Designing a minibinder for an Aureimonas phosphohistidine phosphatase

The target is a phosphohistidine phosphatase from Aureimonas, possibly one domain of the full protein.

Target sequence: MTTHLHLLRHAHSSWAEPGQRDHQRPLDERGRREATRLAGELAARPRAVDRVVCSTATRAVETFDLIRPALPNGFTVEWSDALYAEGVDAYFSALRSAPGSVLLVGHNPTLEELVDSLAPTVESSLQDGIGTANWLTLHHEPVGDDEGAWRLSEIWRP

Starting binder, 65 residues: SRDFYRRWARRLRRRIRRNGGVDPEILDDVKQYMRYKGYSARDIAAIDNKDDVYEFLNYLERRRQ

A model of the two together, with the target as the first chain:
């Protein structure tokens, strides 16, 4: 059972070129600064990560690449089209059934929907939602085999 | 869930009011929602400013009634 869930919304991206496909839209300069600030935070206070599932969208890949050097060694990476193209069930599938900590790098509003489903009592903490390059950590405490509560333990914003 | 959608729409309206308009972050949220819900590329491309976003959110509220 996953016990710590880290969520990262890709950093800021704007439309740089007419006709550019959305999946290929890259980070803009603000987004690169946001991700760099997050990398500094992760280097200063390391978070355990055993596996990463990252959307294949260019903006998500670029965000992850910028923070990757600040993560502890020994994690695996899965690139997931489903985190880009599908709804919240893809995120549930990505977090299921491995011990330890997972990082999901993905998209709104689906990340907000995931948090709302896992920890509905966090509404006051998420009144403004999840902004670009925001890092959230949720902690799962099991109560029996099929029950448990997820709690939001951290929101970091650039 | 249906309750999530109401909260999401409320958050978006609040952000637009605070910002005095839409920015790429807000447009990204709306268009990503539209994409995974199966809206056409034409419909997604039509959302460009705060009035478009408000009209879309109003449409969703009417459909849910």

The site includes a basic pocket formed by target R9, H10, R25 and R59, with W15 nearby, and a neighbouring surface bearing target P109 and the acidic E112, D116 and D128. The binder meets it with its first two helices.

All structures and binding effects here are model predictions, not experimental findings. Each step makes a change to the working design, the best so far. Residues belong to the binder unless assigned to the target.

Step 1. Q: Would R18K tighten or loosen the grip on the target? A: Neither, by prediction. R18, in helix 1, forms a salt bridge with target D128. Lysine keeps the charge but finds no steady partner, which suggests this bridge contributes little. The starting design stays.

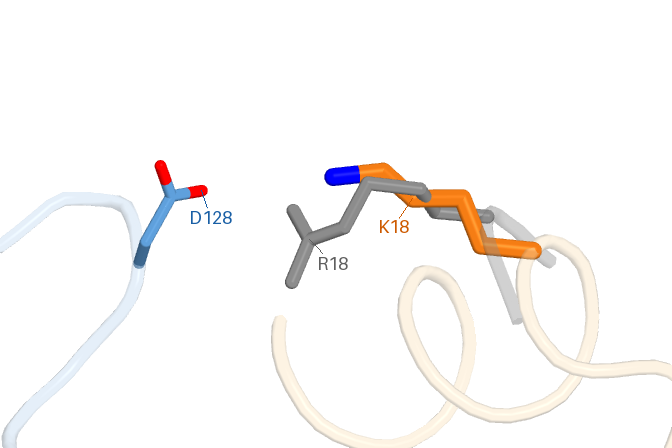
R18K near target D128, with the old side chain gray, the new one orange and target residues blue. Here and below, any dashes link polar atoms that lie close in one sampled model; the text counts only contacts that most of the models share.

Step 2. Q: Is complex formation favoured or disfavoured by D28E? A: Disfavoured, in the model. From helix 2, D28 forms salt bridges with target R9, R25 and R59 and a hydrogen bond with target H10. Glutamate keeps these except the bridge to target R9. Its extra methylene probably places the carboxylate less well in the pocket. D28 stays.

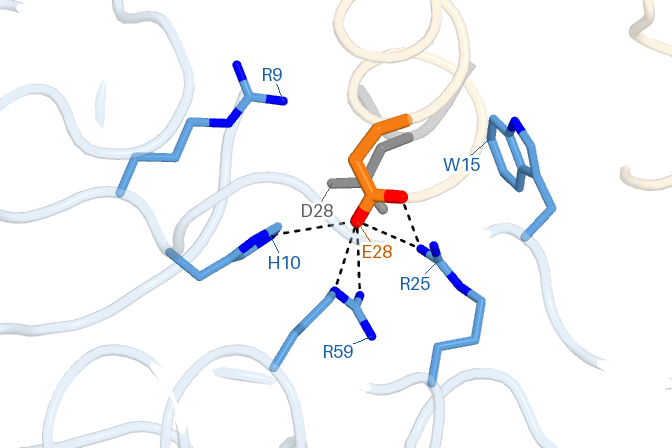
D28E with target R9, H10, W15, R25 and R59.

Step 3. Q: Does the binder bind the target better with P24D? A: Yes, it is predicted to bind better. P24, in helix 2, rests against target H12. Aspartate keeps that contact and also meets target W15, although it sits near the like charge of the binder's D28. The added contact may help, as may extra negative charge beside a basic pocket. P24D enters the working design.

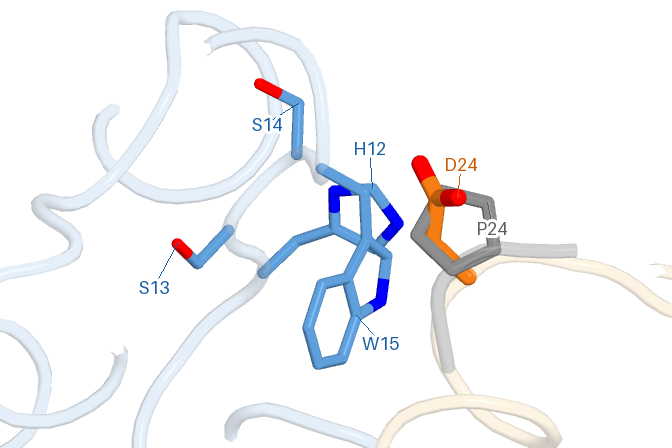
P24D with target H12, S13, S14 and W15.

Step 4. Q: Does Y33W improve binding? A: No, it makes predicted binding worse. Both rings lie against target P109 from helix 2, but with tryptophan, Y36 loses touch with that proline and L27 with target W15. The larger ring may disturb how the helix sits. Y33 stays.

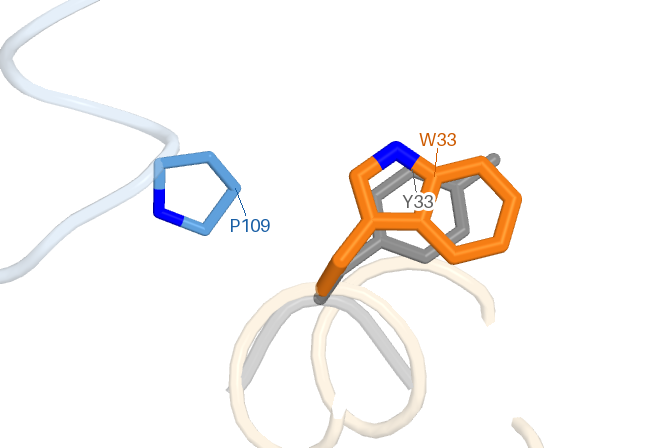
Y33W beside target P109.

Step 5. Q: Is K31R harmful or helpful? A: Neither, the model suggests. Lysine and arginine both lie against target W15 from helix 2, and either long, positive side chain suits an aromatic face. Contacts gained elsewhere, including a salt bridge from R11 to target E123, bring no net benefit. K31 stays.

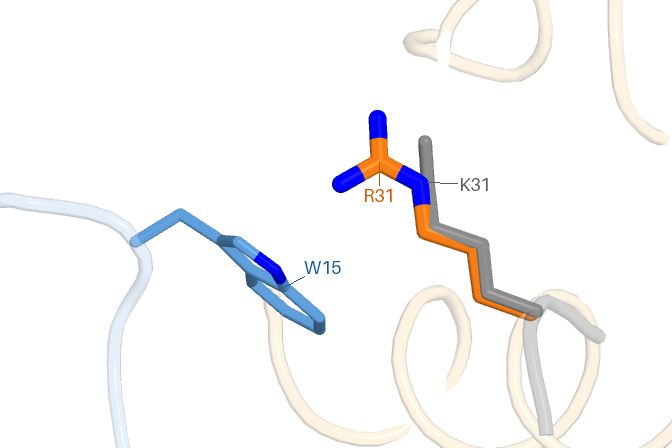
K31R beside target W15.

Step 6. Q: Does R18Y leave the target bound more firmly than the working design does? A: No, about as firmly, by prediction. Tyrosine gives up the salt bridge to target D128 and makes no lasting contact of its own. Even the positive charge seems dispensable here. The change is not kept.

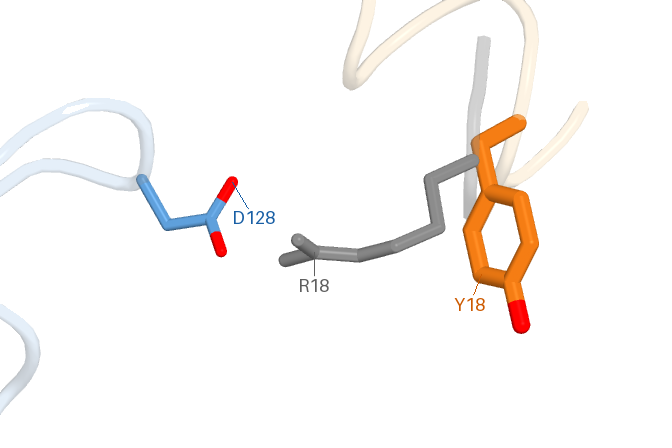
R18Y near target D128.

Step 7. Q: Would Q32I tighten or loosen the grip? A: Neither, in the model. Q32, in helix 2, hydrogen-bonds to the backbone of target Y84 and nestles against target H107, N108 and P109. Isoleucine cannot make that bond but touches all these residues, so nonpolar packing may compensate. Q32 stays.

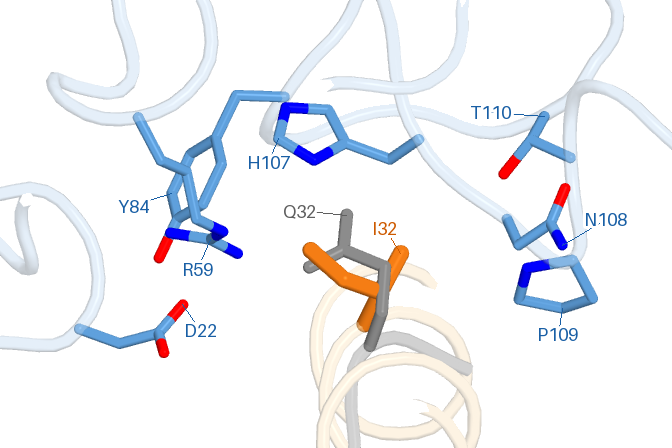
Q32I with target Y84, H107, N108 and P109.

Step 8. Q: Is complex formation favoured or disfavoured by D28Y? A: Strongly disfavoured, by prediction. Tyrosine leans on target H10 and W15, but the salt bridges to target R9, R25 and R59 are gone. A bulky, neutral ring is probably a poor substitute for a carboxylate among arginines. The change is dropped.

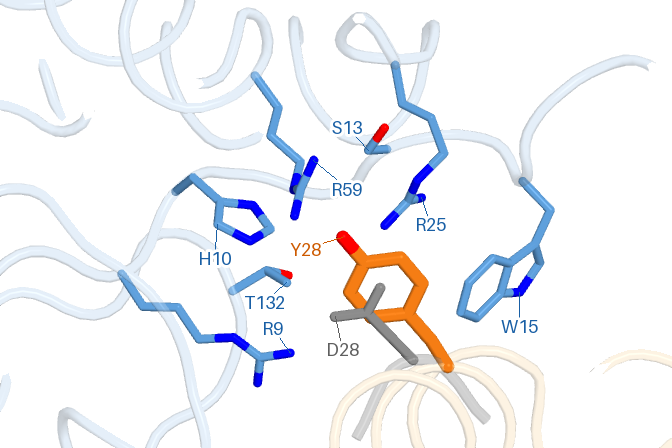
D28Y with target R9, H10, W15, R25 and R59, the old binder laid onto the new pose.

Step 9. Q: Does the binder bind better with D28L? A: No, predicted binding is far worse. Leucine is closer to aspartate in shape, yet offers only packing against target W15 and R25. D24 also loses hold of target H12 and W15, and a new bridge from E25 to target R9 does not make up the loss. D28 stays.

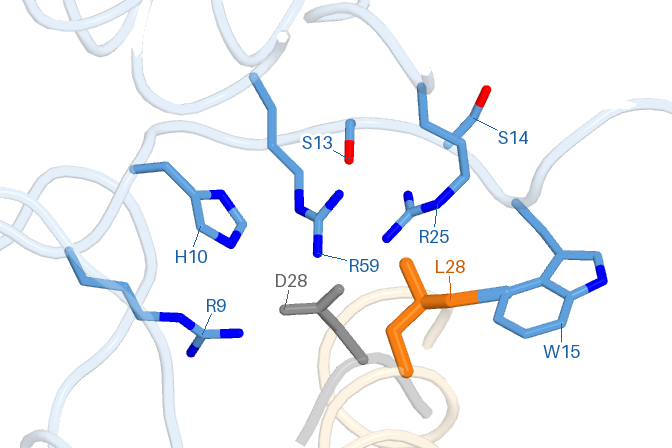
D28L with target R9, H10, W15, R25 and R59.

Step 10. Q: Does R11E improve binding? A: No, it makes computed binding far worse. From helix 1, R11 bridges to target E112 and D116, hydrogen-bonds to the backbone of target L126 and lies along target L126 and Q127. Glutamate keeps none of this. The binder shifts, and R14 and R18 lose contacts too. Repulsion from the acidic patch is a likely contributor. R11 stays.

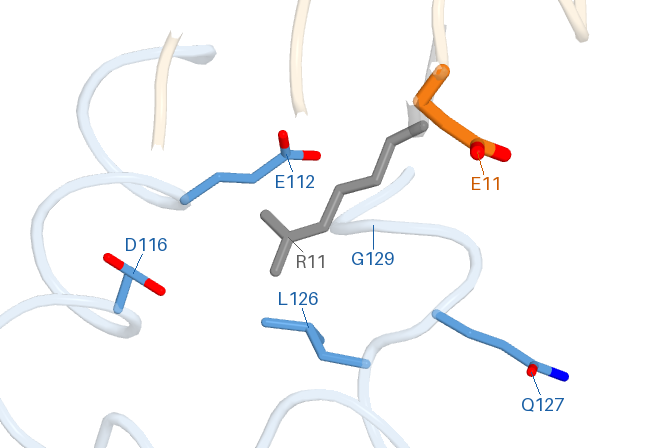
R11E with target E112, D116, L126 and Q127.

Step 11. Q: Is D29Y harmful or helpful? A: Very harmful, the model suggests. D29, in helix 2, pairs with target R9 and sits against target N108. With tyrosine, the binder cannot be placed reliably, so its new contacts are unknown. Lost charge, added bulk or both could be responsible. D29 stays.

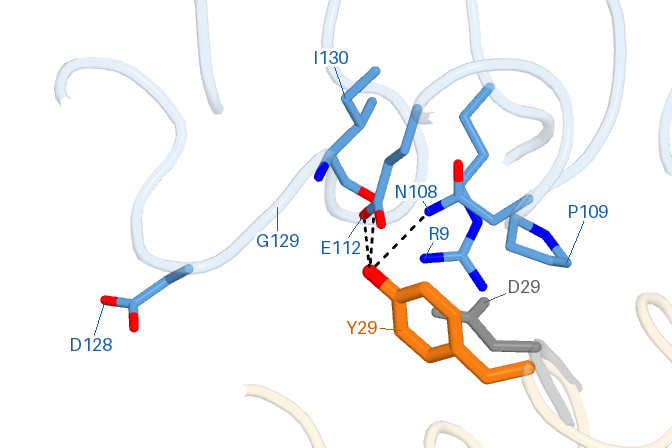
D29Y with target R9, N108, P109 and E112.

Step 12. Q: Does Y5F leave the target bound more firmly? A: No, it is expected to be held about as firmly. Y5, in helix 1, only grazes target E113, and phenylalanine has no persistent contact with the target. The hydroxyl seems to matter little. The change is not kept.

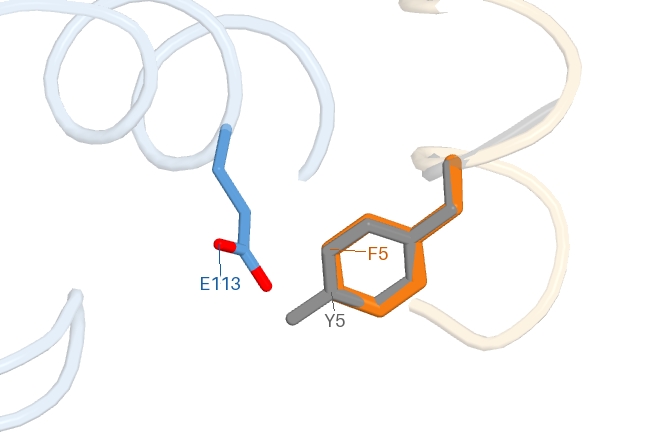
Y5F near target E113.

Step 13. Q: Would R18K tighten or loosen the grip now that D24 is present? A: Neither, by prediction. This time lysine keeps the salt bridge to target D128. The outcome matches step 1, where the bridge was lost, again suggesting that little depends on it. R18 stays.

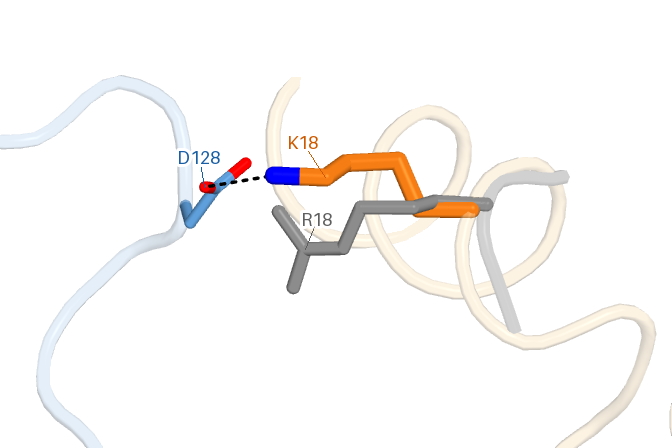
R18K beside target D128.

Step 14. Q: Is complex formation favoured or disfavoured by K31W? A: Neither; computed formation is about the same. Tryptophan keeps lysine's contact with target W15 and reaches target R25, while D24 and L27 lose contact with target W15. These gains and losses, with others elsewhere, may cancel. K31 stays.

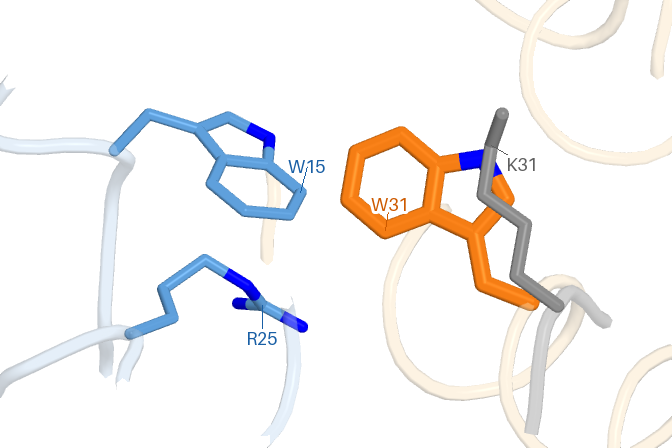
K31W with target W15 and R25.

Step 15. Q: Does the binder bind better with D28A? A: No, far worse, in the model. Alanine merely brushes target R25, leaving the pocket without aspartate's salt bridges and hydrogen bond. Since small, medium and large neutral residues all fare badly, the missing carboxylate is a likelier cause than crowding. D28 stays.

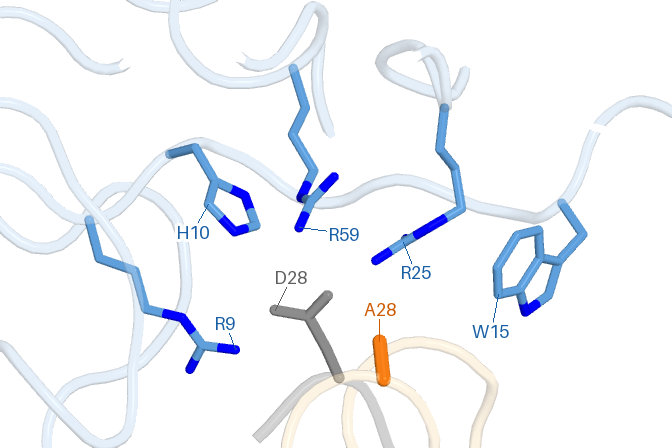
D28A with target R9, H10, W15, R25 and R59.

Step 16. Q: Does Y5I improve binding? A: Yes, by prediction. Tyrosine's faint contact with target E113 goes, and isoleucine makes no steady one, so direct contacts do not explain the gain. Elsewhere, D28 meets target W15, and Y36 trades packing on target P109 for a hydrogen bond to target T110. Since phenylalanine was neutral, isoleucine's branched shape may be subtly adjusting the binder's own packing. Y5I joins the working design.

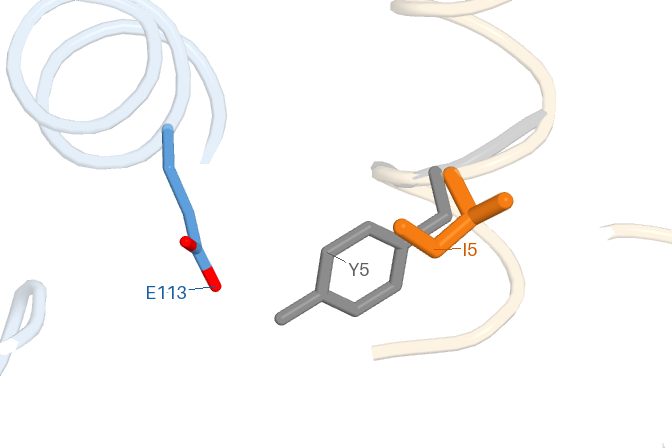
Y5I near target E113.

Step 17. Q: Is E25A harmful or helpful? A: Neither, the model suggests. E25, in helix 2, bridges to target R30 and hydrogen-bonds to target T132, but also lies near the like-charged target E34. Alanine keeps only the hydrogen bond from its backbone to target R9. Relief of repulsion may offset the lost attractions. E25 stays.

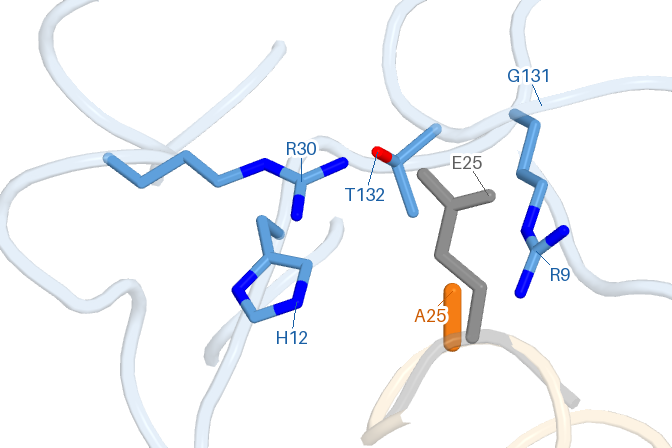
E25A with target R9, R30 and T132.

Step 18. Q: Does R63L leave the target bound more firmly? A: No, about as firmly, by prediction. Position 63 lies in a loop at the binder's end, where neither arginine nor leucine engages the target steadily. That probably explains why removing the charge matters little. The change is not kept.

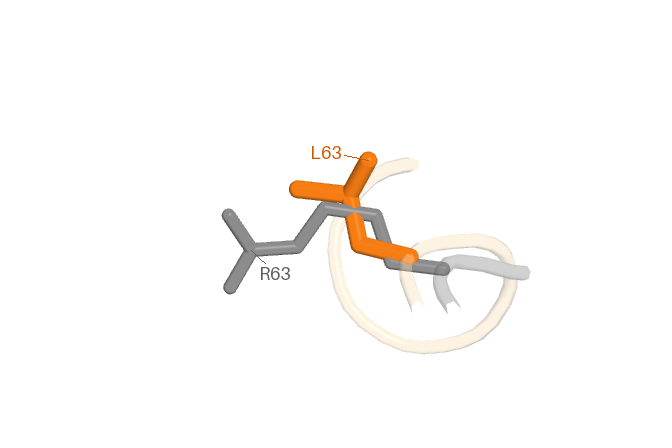
R63L, with no target residue close enough to draw.

Step 19. Q: Would N58A tighten or loosen the grip? A: Neither, in the model. Alanine generally suits a helix better than asparagine, but this position in helix 4 has no stable target contact with either. L27 and D28 lose touch with target W15 at no evident cost. N58 stays.

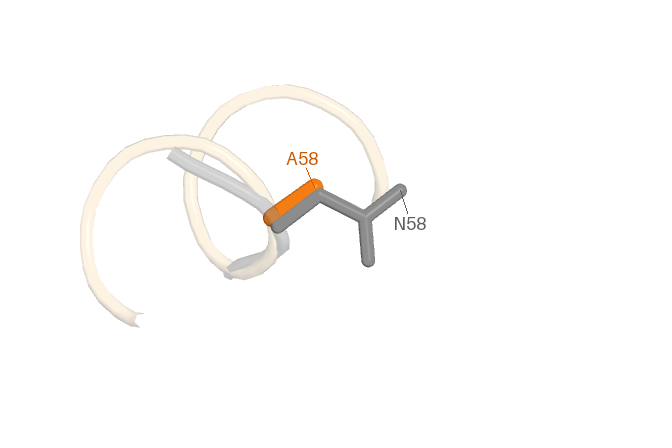
N58A, with no target residue close enough to draw.

The best design overall carries P24D and Y5I. It is predicted to bind better than the start, and its interface is modelled with confidence.

Final binder: SRDFIRRWARRLRRRIRRNGGVDDEILDDVKQYMRYKGYSARDIAAIDNKDDVYEFLNYLERRRQ

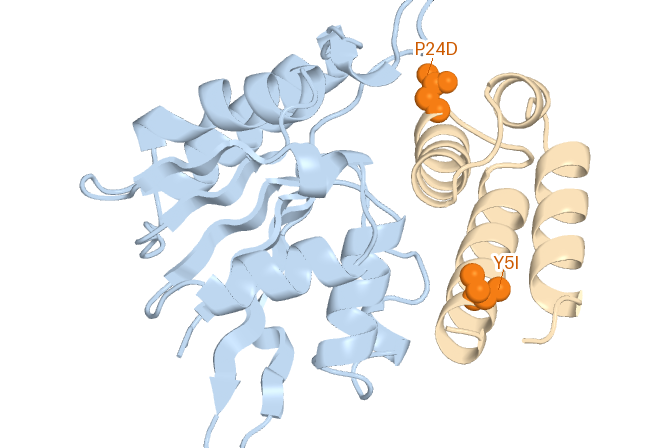
The final complex, with the target pale blue, the binder pale orange and side chains that differ from the start as orange spheres.

The predictions favour a binder that matches the target's charges with both helices. Helix 2 needs a short acidic side chain at 28 for target R9, H10, R25 and R59, supported by D29 against target R9 and N108. Helix 1 favours arginine at 11, facing target E112 and D116. Between these charged regions, target P109 is covered by F4, W8 and Y33, though only Y33 was varied. Aspartate is preferred to proline at 24, beside target H12 and W15, and isoleucine to an aromatic ring at 5, probably for indirect reasons.

Positions 18, 25, 31, 32, 58 and 63 tolerate the substitutions tried, without predicted gain. The predictions advise against neutralising or lengthening D28, reversing the charge at 11, or placing tyrosine at 29 or tryptophan at 33.